Minibinder variants against a bacterial HEPN domain-containing protein

The target was a HEPN domain-containing protein from bacteria.

Target sequence: MDREEYERWLAQAKHTLASAERDAEEGDYDWASFKAQQAGEYALKGLLRGLGQAAHGHSLKRLLSVLEGTGVAIPPELLESAQELDIHYVPARYPDAYPEGSPFEFYNAKRAREALEAARRILTWVEDAWRAL

Starting binder sequence: QGLSKDEYTTLSLIELMRQRREAKARARERARRGGPAGLRAELDRIAARFFRALIRMQQAYDRYPDPEEMYRAQLRVLAELQ

This is the structural model for those sequences.
């Protein structure tokens, strides 16, 4: 197991989640939601790399599938959290029509809060899974 | 460097988020010296500008199978934010 790789990625995950929480407090809900997805991605990649596994792509569902292939049990709630966050990896619906200062997509406080909660669940689960190894 | 597309993209995104944070900090410092008028609008413009750059980085990831070509495209996006 590679503790140093795990710790490096988990530190980045925690930093990113804290930054996402500050963005939500400031009303930047699109950034908060994106960073929540990034925090979950970094946490899962940290666990995979800590186990000596390849960690590719940006889909949290896909990363969990790779983890499940190693024999790690994935709770259904965690899979739901990953599905929620996957919609926030750079929304393709954020095209040239996103005018300055006027978000075209309906990001809001509720959606950002849900993304942050999903990211916290993934981060906590990753830490518990690492501790149990 | 020999990094994967995912590793290069993680580096580019971390740098993008850092540059956005710095731009917001500079805007707030100017408001402290000259008063808060227009600060919210400037912060919204910064958020929008950097979010458009984020979209372009994702497009580079999708367009280029080669990691170094993709990374060069992402670096061009970062350079245009200067």
């Amino acid at each position: 197991m590679d503790r140093e790789e795990y710790e490096r990625w988990l530190a980045q995950a925690k930093h990113t989640l804290a930054s996402a929480e500050r963005d939500a407090e400031e009303g930047d809900y699109d950034w908060a939601s994106f960073k929540a997805q990034q925090a979950g991605e970094y946490a899962l990649k940290g666990l995979l790399r800590g186990l000596g596994q390849a960690a590719h792509g940006h889909s949290l569902k896909r990363l969990l599938s790779v983890l499940e292939g190693t024999g790690v049990a994935i709770p259904p709630e965690l899979l739901e959290s990953a599905q929620e966050l996957d919609i926030h990896y750079v929304p393709a619906r954020y095209p040239d029509a996103y005018p300055e200062g006027s978000p075209f997509e309906f990001y809001n406080a509720k959606r950002a809060r849900e993304a942050l909660e999903a990211a916290r669940r993934i981060l906590t689960w990753v830490e518990d899974a690492w501790r149990a190894l | 460097q020999g990094l994967s597309k995912d590793e290069y993209t993680t580096l580019s995104l971390i740098e993008l988020m850092r540059q956005r944070r710095e731009a917001k900090a500079r805007a707030r410092e100017r408001a402290r010296r000259g008063g808060p008028a227009g600060l919210r609008a400037e912060l919204d413009r910064i958020a929008a500008r950097f979010f458009r750059a984020l979209i372009r980085m994702q497009q580079a990831y999708d367009r280029y199978p080669d990691p170094e070509e993709m990374y060069r495209a992402q670096l061009r996006v970062l350079a245009e934010l200067q």

Nothing here was measured; all structures and outcomes are computed predictions.

The first variant changed methionine 17 to leucine and lysine 24 to tyrosine, both in the binder's first helix. Predicted binding was far weaker than for the starting design. Met17 had rested against target Lys35, and Lys24 had formed salt bridges with the target's acidic Asp23, Glu26 and Asp28. The variant could not be placed reliably on the target. Losing the positive charge was a plausible cause, but either mutation could have been responsible.

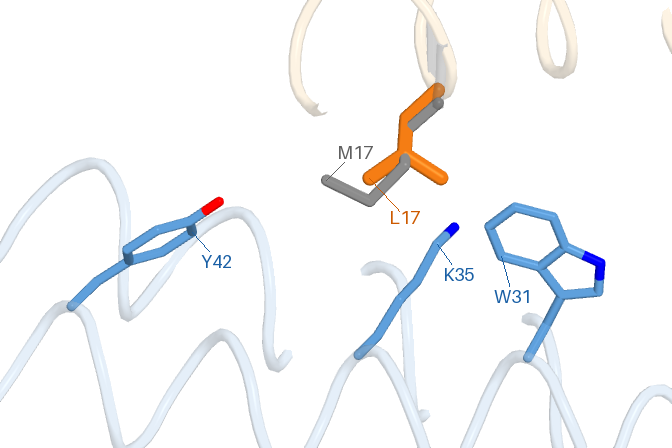
Methionine 17 (gray) to leucine (orange), overlaid on the earlier pose, with target Trp31, Lys35 and Tyr42 (blue). In every panel, a dashed line is a polar contact in that particular model; the text goes by what most predictions agree on, which may be fewer bonds.

In the second helix, phenylalanines 50 and 51 were both changed to isoleucine. Computed binding went down sharply. Both rings had lain against target Trp31, with Phe51 also meeting target Asp30 and Pro91. No dependable complex emerged, perhaps because the smaller, branched side chains could not cover this surface.

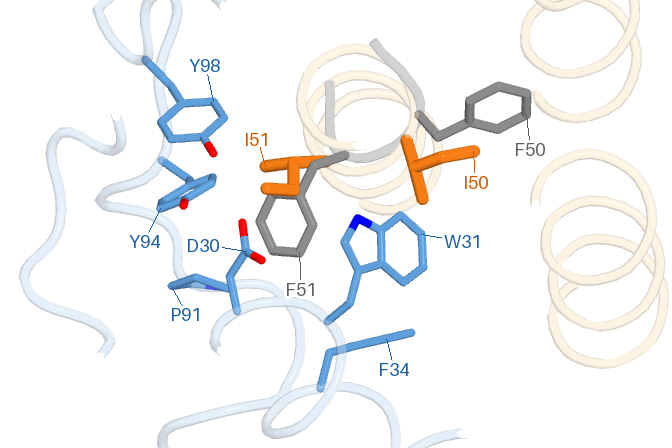
Phenylalanines 50 and 51 to isoleucine, overlaid on the earlier pose, with target Asp30, Trp31 and Pro91.

Arginine 20 to alanine, in the first helix, ranked far lower. The arginine had paired with target Asp23 and Asp28 and leaned on Trp31, though it sat near the like charge of target Lys35. With alanine, the binding mode was uncertain. A methyl group seemed too small here, but the result did not separate lost packing from lost charge.

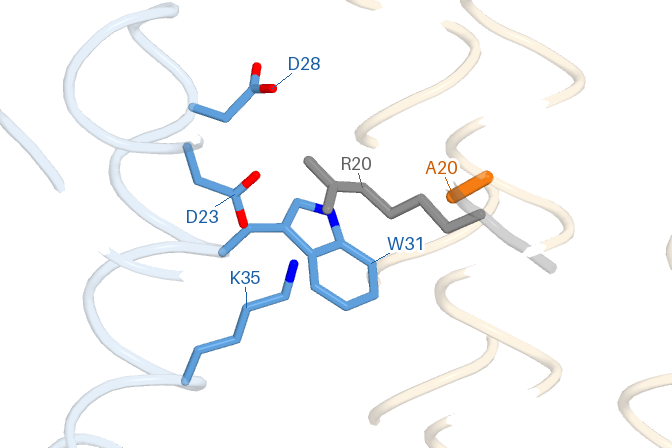
Arginine 20 to alanine, with target Asp23, Asp28, Trp31 and Lys35.

Phenylalanine 51 to tryptophan was combined with isoleucine 55 to aspartate. Predicted affinity was about the same, and the starting design was retained. Trp51 hydrogen-bonded to target Asp30 and reached Phe34, whereas Asp55 gave up the isoleucine's contact with target Tyr94. The binder also shifted on the target. A gain at one position may have offset a loss at the other.

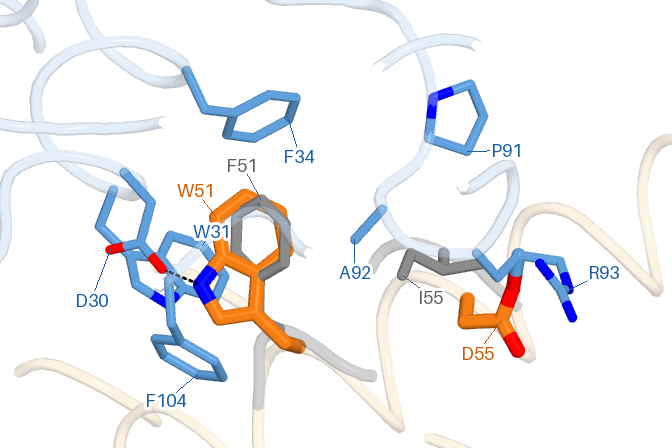
Phenylalanine 51 to tryptophan and isoleucine 55 to aspartate, with target Asp30, Trp31, Phe34 and Arg93.

Changing isoleucine 14 to valine and arginine 40 to glutamate was expected to reduce affinity. Ile14, in the first helix, had touched target Gln12, while Arg40, in the second, had grazed target Glu26 and Asp28. Neither replacement held a contact. Shorter reach at 14 or a negative charge near the acidic patch could explain the drop.

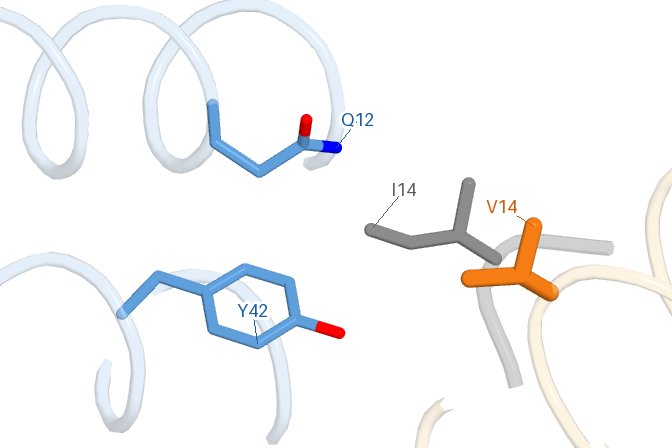
Isoleucine 14 to valine, with target Gln12 and Tyr42.

With arginine 20 to tryptophan and tyrosine 61 to leucine, predicted binding was weaker. Trp20 lay against target Asp23, Asp28, Trp31 and Lys35 but formed no salt bridges. Leu61 only brushed target His58, where the tyrosine had packed. A bulky ring may have fitted poorly among the charged residues, although its effect was not isolated.

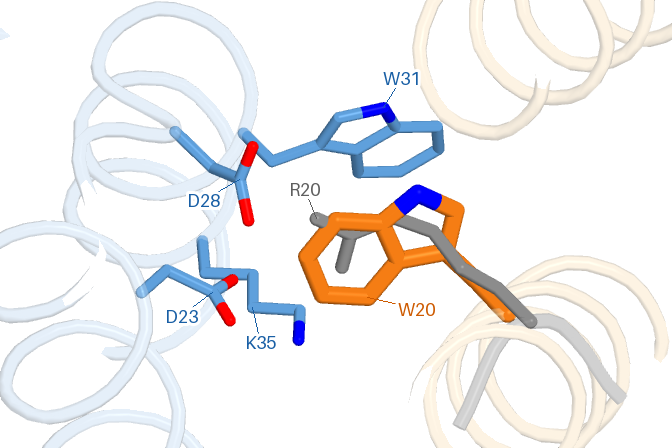
Arginine 20 to tryptophan, with target Asp23, Asp28, Trp31 and Lys35.

Phenylalanine 51 to tryptophan was then tried alone. It ranked higher and became the best design so far. The larger ring kept target Asp30 and Trp31 and exchanged Pro91 for Phe34 and Tyr98, probably covering this aromatic patch more fully. That suggested Asp55 had cancelled the benefit in the earlier pairing.

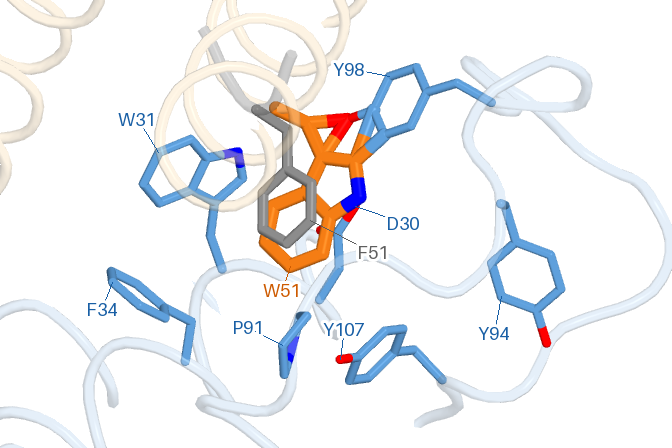
Phenylalanine 51 to tryptophan, with target Asp30, Trp31, Phe34 and Tyr98.

On that background, leucine 13 to alanine left computed binding essentially unchanged and was not kept. This first-helix position lost its packing against target Phe34 and merely skimmed Gln38 and Tyr42, while binder Asp6 gained a hydrogen bond to target His58. The leucine appeared to contribute little.

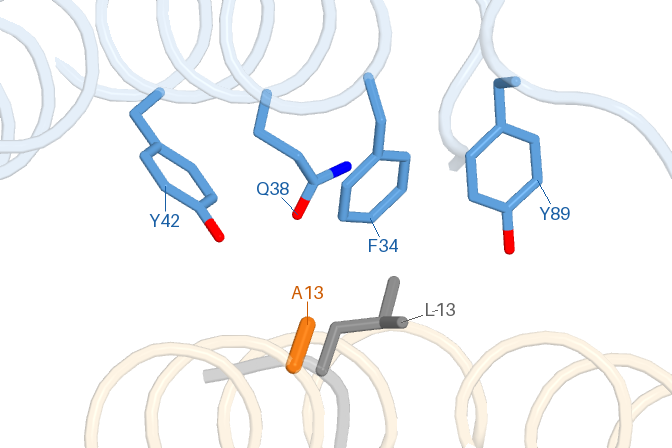
Leucine 13 to alanine, with target Phe34, Gln38 and Tyr42.

Phenylalanine 50 to leucine, together with leucine 54 to serine, gave lower predicted affinity. Leu50 still met target Trp31, but Ser54 lost the leucine's contacts with target Trp31 and Phe34. A small polar residue facing these rings was the likelier cause, though the mutations were not tested apart.

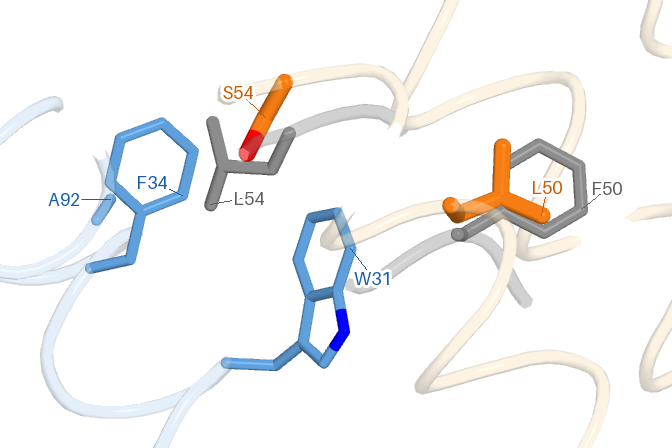
Phenylalanine 50 to leucine and leucine 54 to serine, with target Trp31, Phe34 and Ala92.

The next variant changed arginine 21 to aspartate and phenylalanine 50 to histidine. Predicted binding was much stronger, and both mutations were carried forward. Arg21, in the first helix, had hardly reached target His15. Asp21 formed a hydrogen bond with target Ser19 and a salt bridge with Lys35, despite lying near target Asp23. His50 kept a ring against target Trp31, and binder Met17 gained contact with target Thr16. The new polar contacts offered the clearest explanation, but the histidine may have contributed.

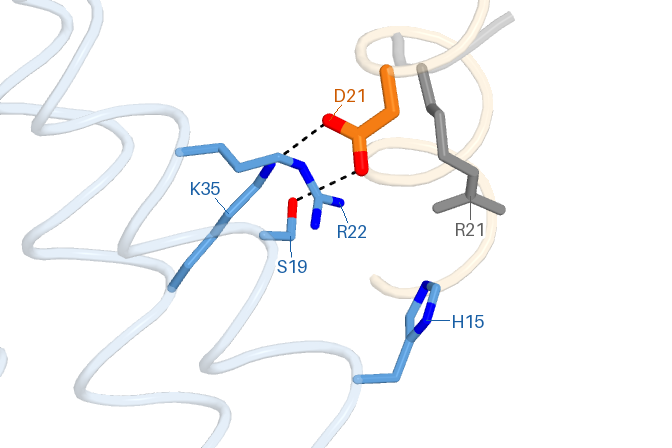
Arginine 21 to aspartate, with target His15, Ser19, Arg22 and Lys35.

Aspartate 21 to proline with lysine 24 to phenylalanine ranked far below the best design so far. The mutations removed the side chains that paired with target Lys35 and with target Asp23, Glu26 and Asp28, and no reliable bound arrangement was found. Proline may also have distorted the helix.

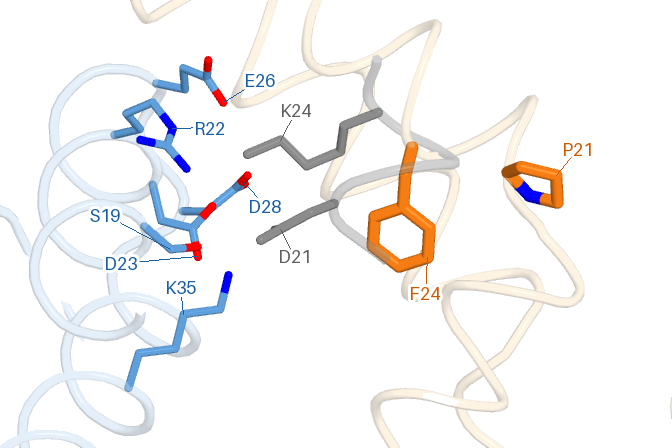
Aspartate 21 to proline and lysine 24 to phenylalanine, overlaid on the earlier pose, with target Asp23, Glu26, Asp28 and Lys35.

Tryptophan 51 to phenylalanine was paired with tyrosine 61 to glutamine. Predicted affinity held level, and neither was adopted. Phe51 retained target Asp30 and Trp31 but lost Phe34 and Pro91. Tyr61 had no stable contact by this stage, whereas Gln61 hydrogen-bonded to target His58 and Tyr89. These bonds, and a new salt bridge from binder Asp6 to target Lys45, may have compensated for the smaller ring.

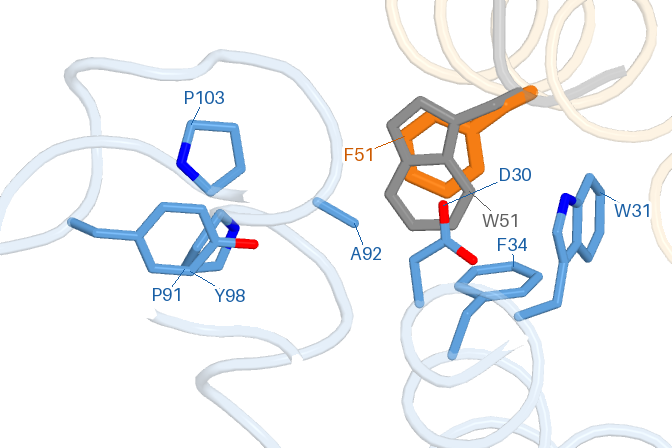
Tryptophan 51 to phenylalanine, with target Asp30, Trp31, Phe34 and Pro91.

When isoleucine 14 was changed to histidine, computed binding went down. Ile14 had packed against target Gln12 and Tyr42, while histidine offered only a hydrogen bond to Gln12. Binder Met17 also lost target Thr16. Nonpolar packing seemed more valuable here than a polar bond, consistent with the earlier valine variant.

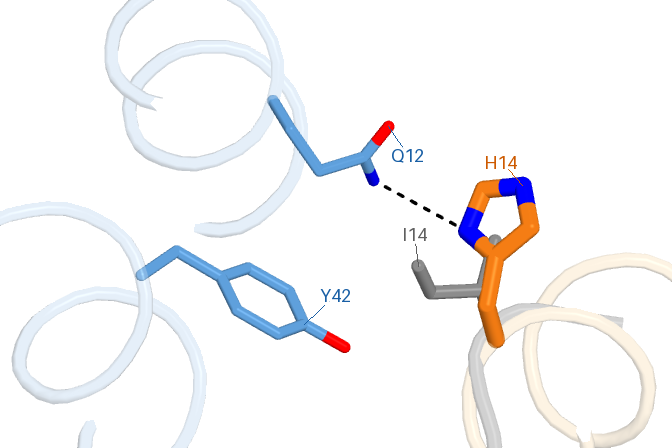
Isoleucine 14 to histidine, with target Gln12 and Tyr42.

Leucine 13 to phenylalanine with aspartate 44 to arginine was expected to enhance affinity, and both were kept. Phe13 added target Tyr89 to the contact with Phe34. In the second helix, Asp44 had sat near the like charge of target Asp28; Arg44 formed salt bridges with both Asp28 and Asp30, although binder Lys24 lost its link to Asp28. Turning repulsion into attraction probably helped, but this variant could not apportion the gain.

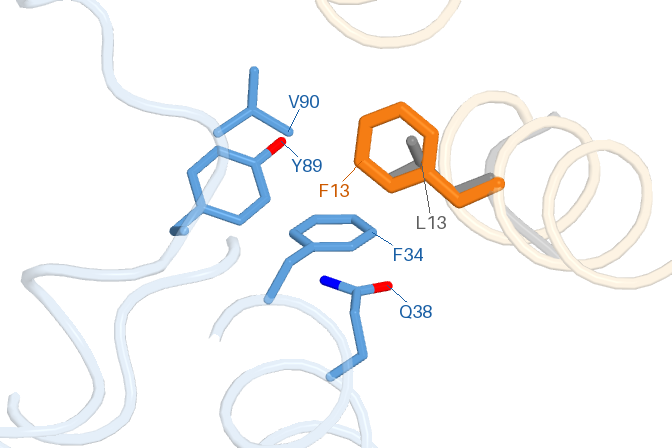
Leucine 13 to phenylalanine, with target Phe34, Gln38 and Tyr89.

With arginine 20 to leucine, computed binding went up, making this the best design so far. Leu20 stayed against target Trp31, giving up the salt bridges to Asp23 and Asp28 but also the repulsion from target Lys35. Binder Lys24 regained target Asp28, and binder Met17 reached target Gln38 and Tyr42, while binder Asp6 and Thr10 lost contacts with target Gly57 and Tyr42, respectively. Alongside the alanine and tryptophan variants, this suggested a need for medium-sized nonpolar packing. The arginine's charge may also have become dispensable once binder Arg44 was present.

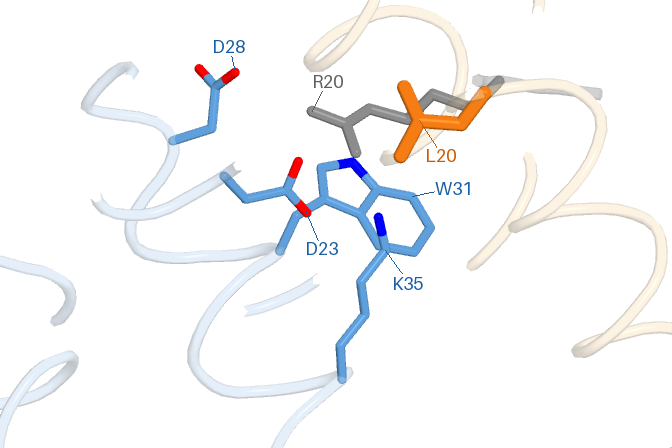
Arginine 20 to leucine, with target Asp23, Asp28, Trp31 and Lys35.

Phenylalanine 13 to leucine ranked about the same, so phenylalanine stayed. Leucine kept target Phe34 and lost Tyr89, while binder Ile55 and Gln58 picked up target Arg93 and Pro91, respectively. Position 13 again seemed tolerant, pointing to Arg44 as the main source of the earlier joint gain.

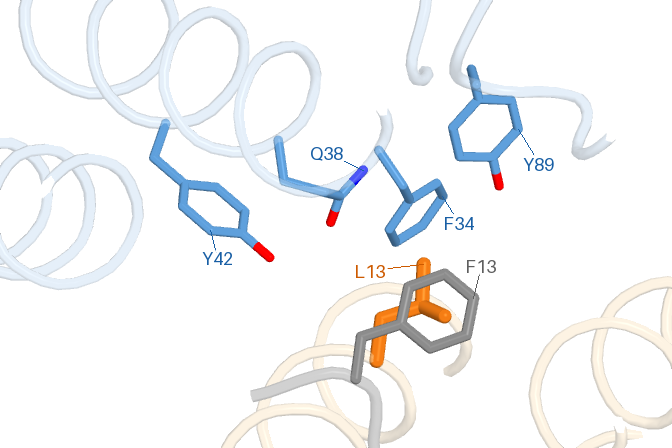
Phenylalanine 13 to leucine, with target Phe34, Gln38, Tyr42 and Tyr89.

Methionine 17 to tryptophan was combined with glutamine 58 to isoleucine. Predicted affinity was far lower. Trp17 kept the methionine's partners and added target Trp31 and Phe34, so its contacts alone did not explain the fall. Ile58, in the second helix, could not make the glutamine's hydrogen bond to the backbone of target Tyr89, and binder Arg40 lost its hold on target Glu26 and Asp28. Crowding by the large ring, the missing polar bonds or both may have been responsible.

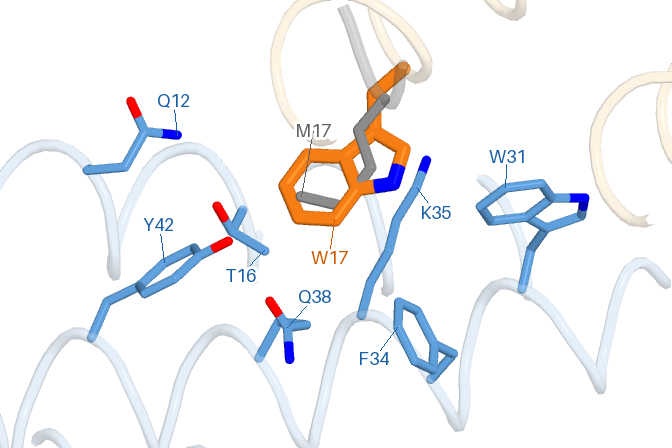
Methionine 17 to tryptophan, with target Thr16, Trp31, Phe34, Lys35, Gln38 and Tyr42.

The best design overall ranked far higher than the start. It carried leucine 13 to phenylalanine, arginine 20 to leucine, arginine 21 to aspartate, aspartate 44 to arginine, phenylalanine 50 to histidine and phenylalanine 51 to tryptophan.

Final binder sequence: QGLSKDEYTTLSFIELMRQLDEAKARARERARRGGPAGLRAELRRIAARHWRALIRMQQAYDRYPDPEEMYRAQLRVLAELQ

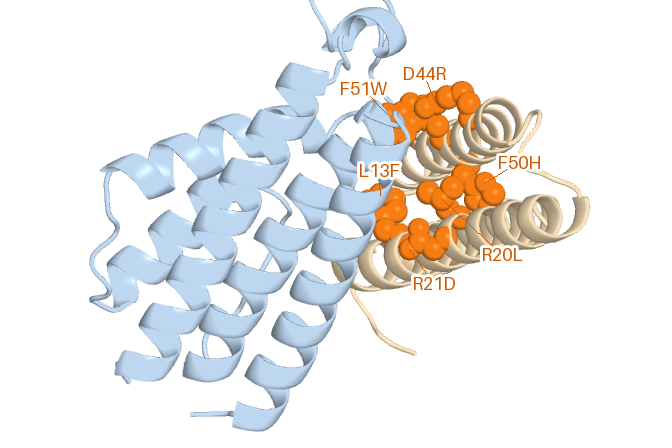
The final complex, with the target pale blue, the binder pale orange and side chains that differ from the start as orange spheres.

The predictions favored a binder that enclosed target Trp31 and Phe34, using leucines at binder positions 20 and 54, a ring at 50 and tryptophan at 51. Around this patch they favored complementary charges: binder Lys24 and Arg44 facing the target's Asp23, Glu26, Asp28 and Asp30, and binder Asp21 facing target Lys35 and Ser19. Isoleucine at binder position 14 and flexible methionine at 17 extended the packing toward target Tyr42, while glutamine at 58 bonded to the target backbone. Binder position 13 accepted alanine, leucine or phenylalanine.

The predictions disfavored alanine at binder position 20 and histidine at 14. On the less certain evidence of paired mutations, they also argued against isoleucines at 50 and 51, serine at 54, tryptophan at 17 or 20, proline at 21, an aromatic residue at 24, glutamate at 40 and isoleucine at 58.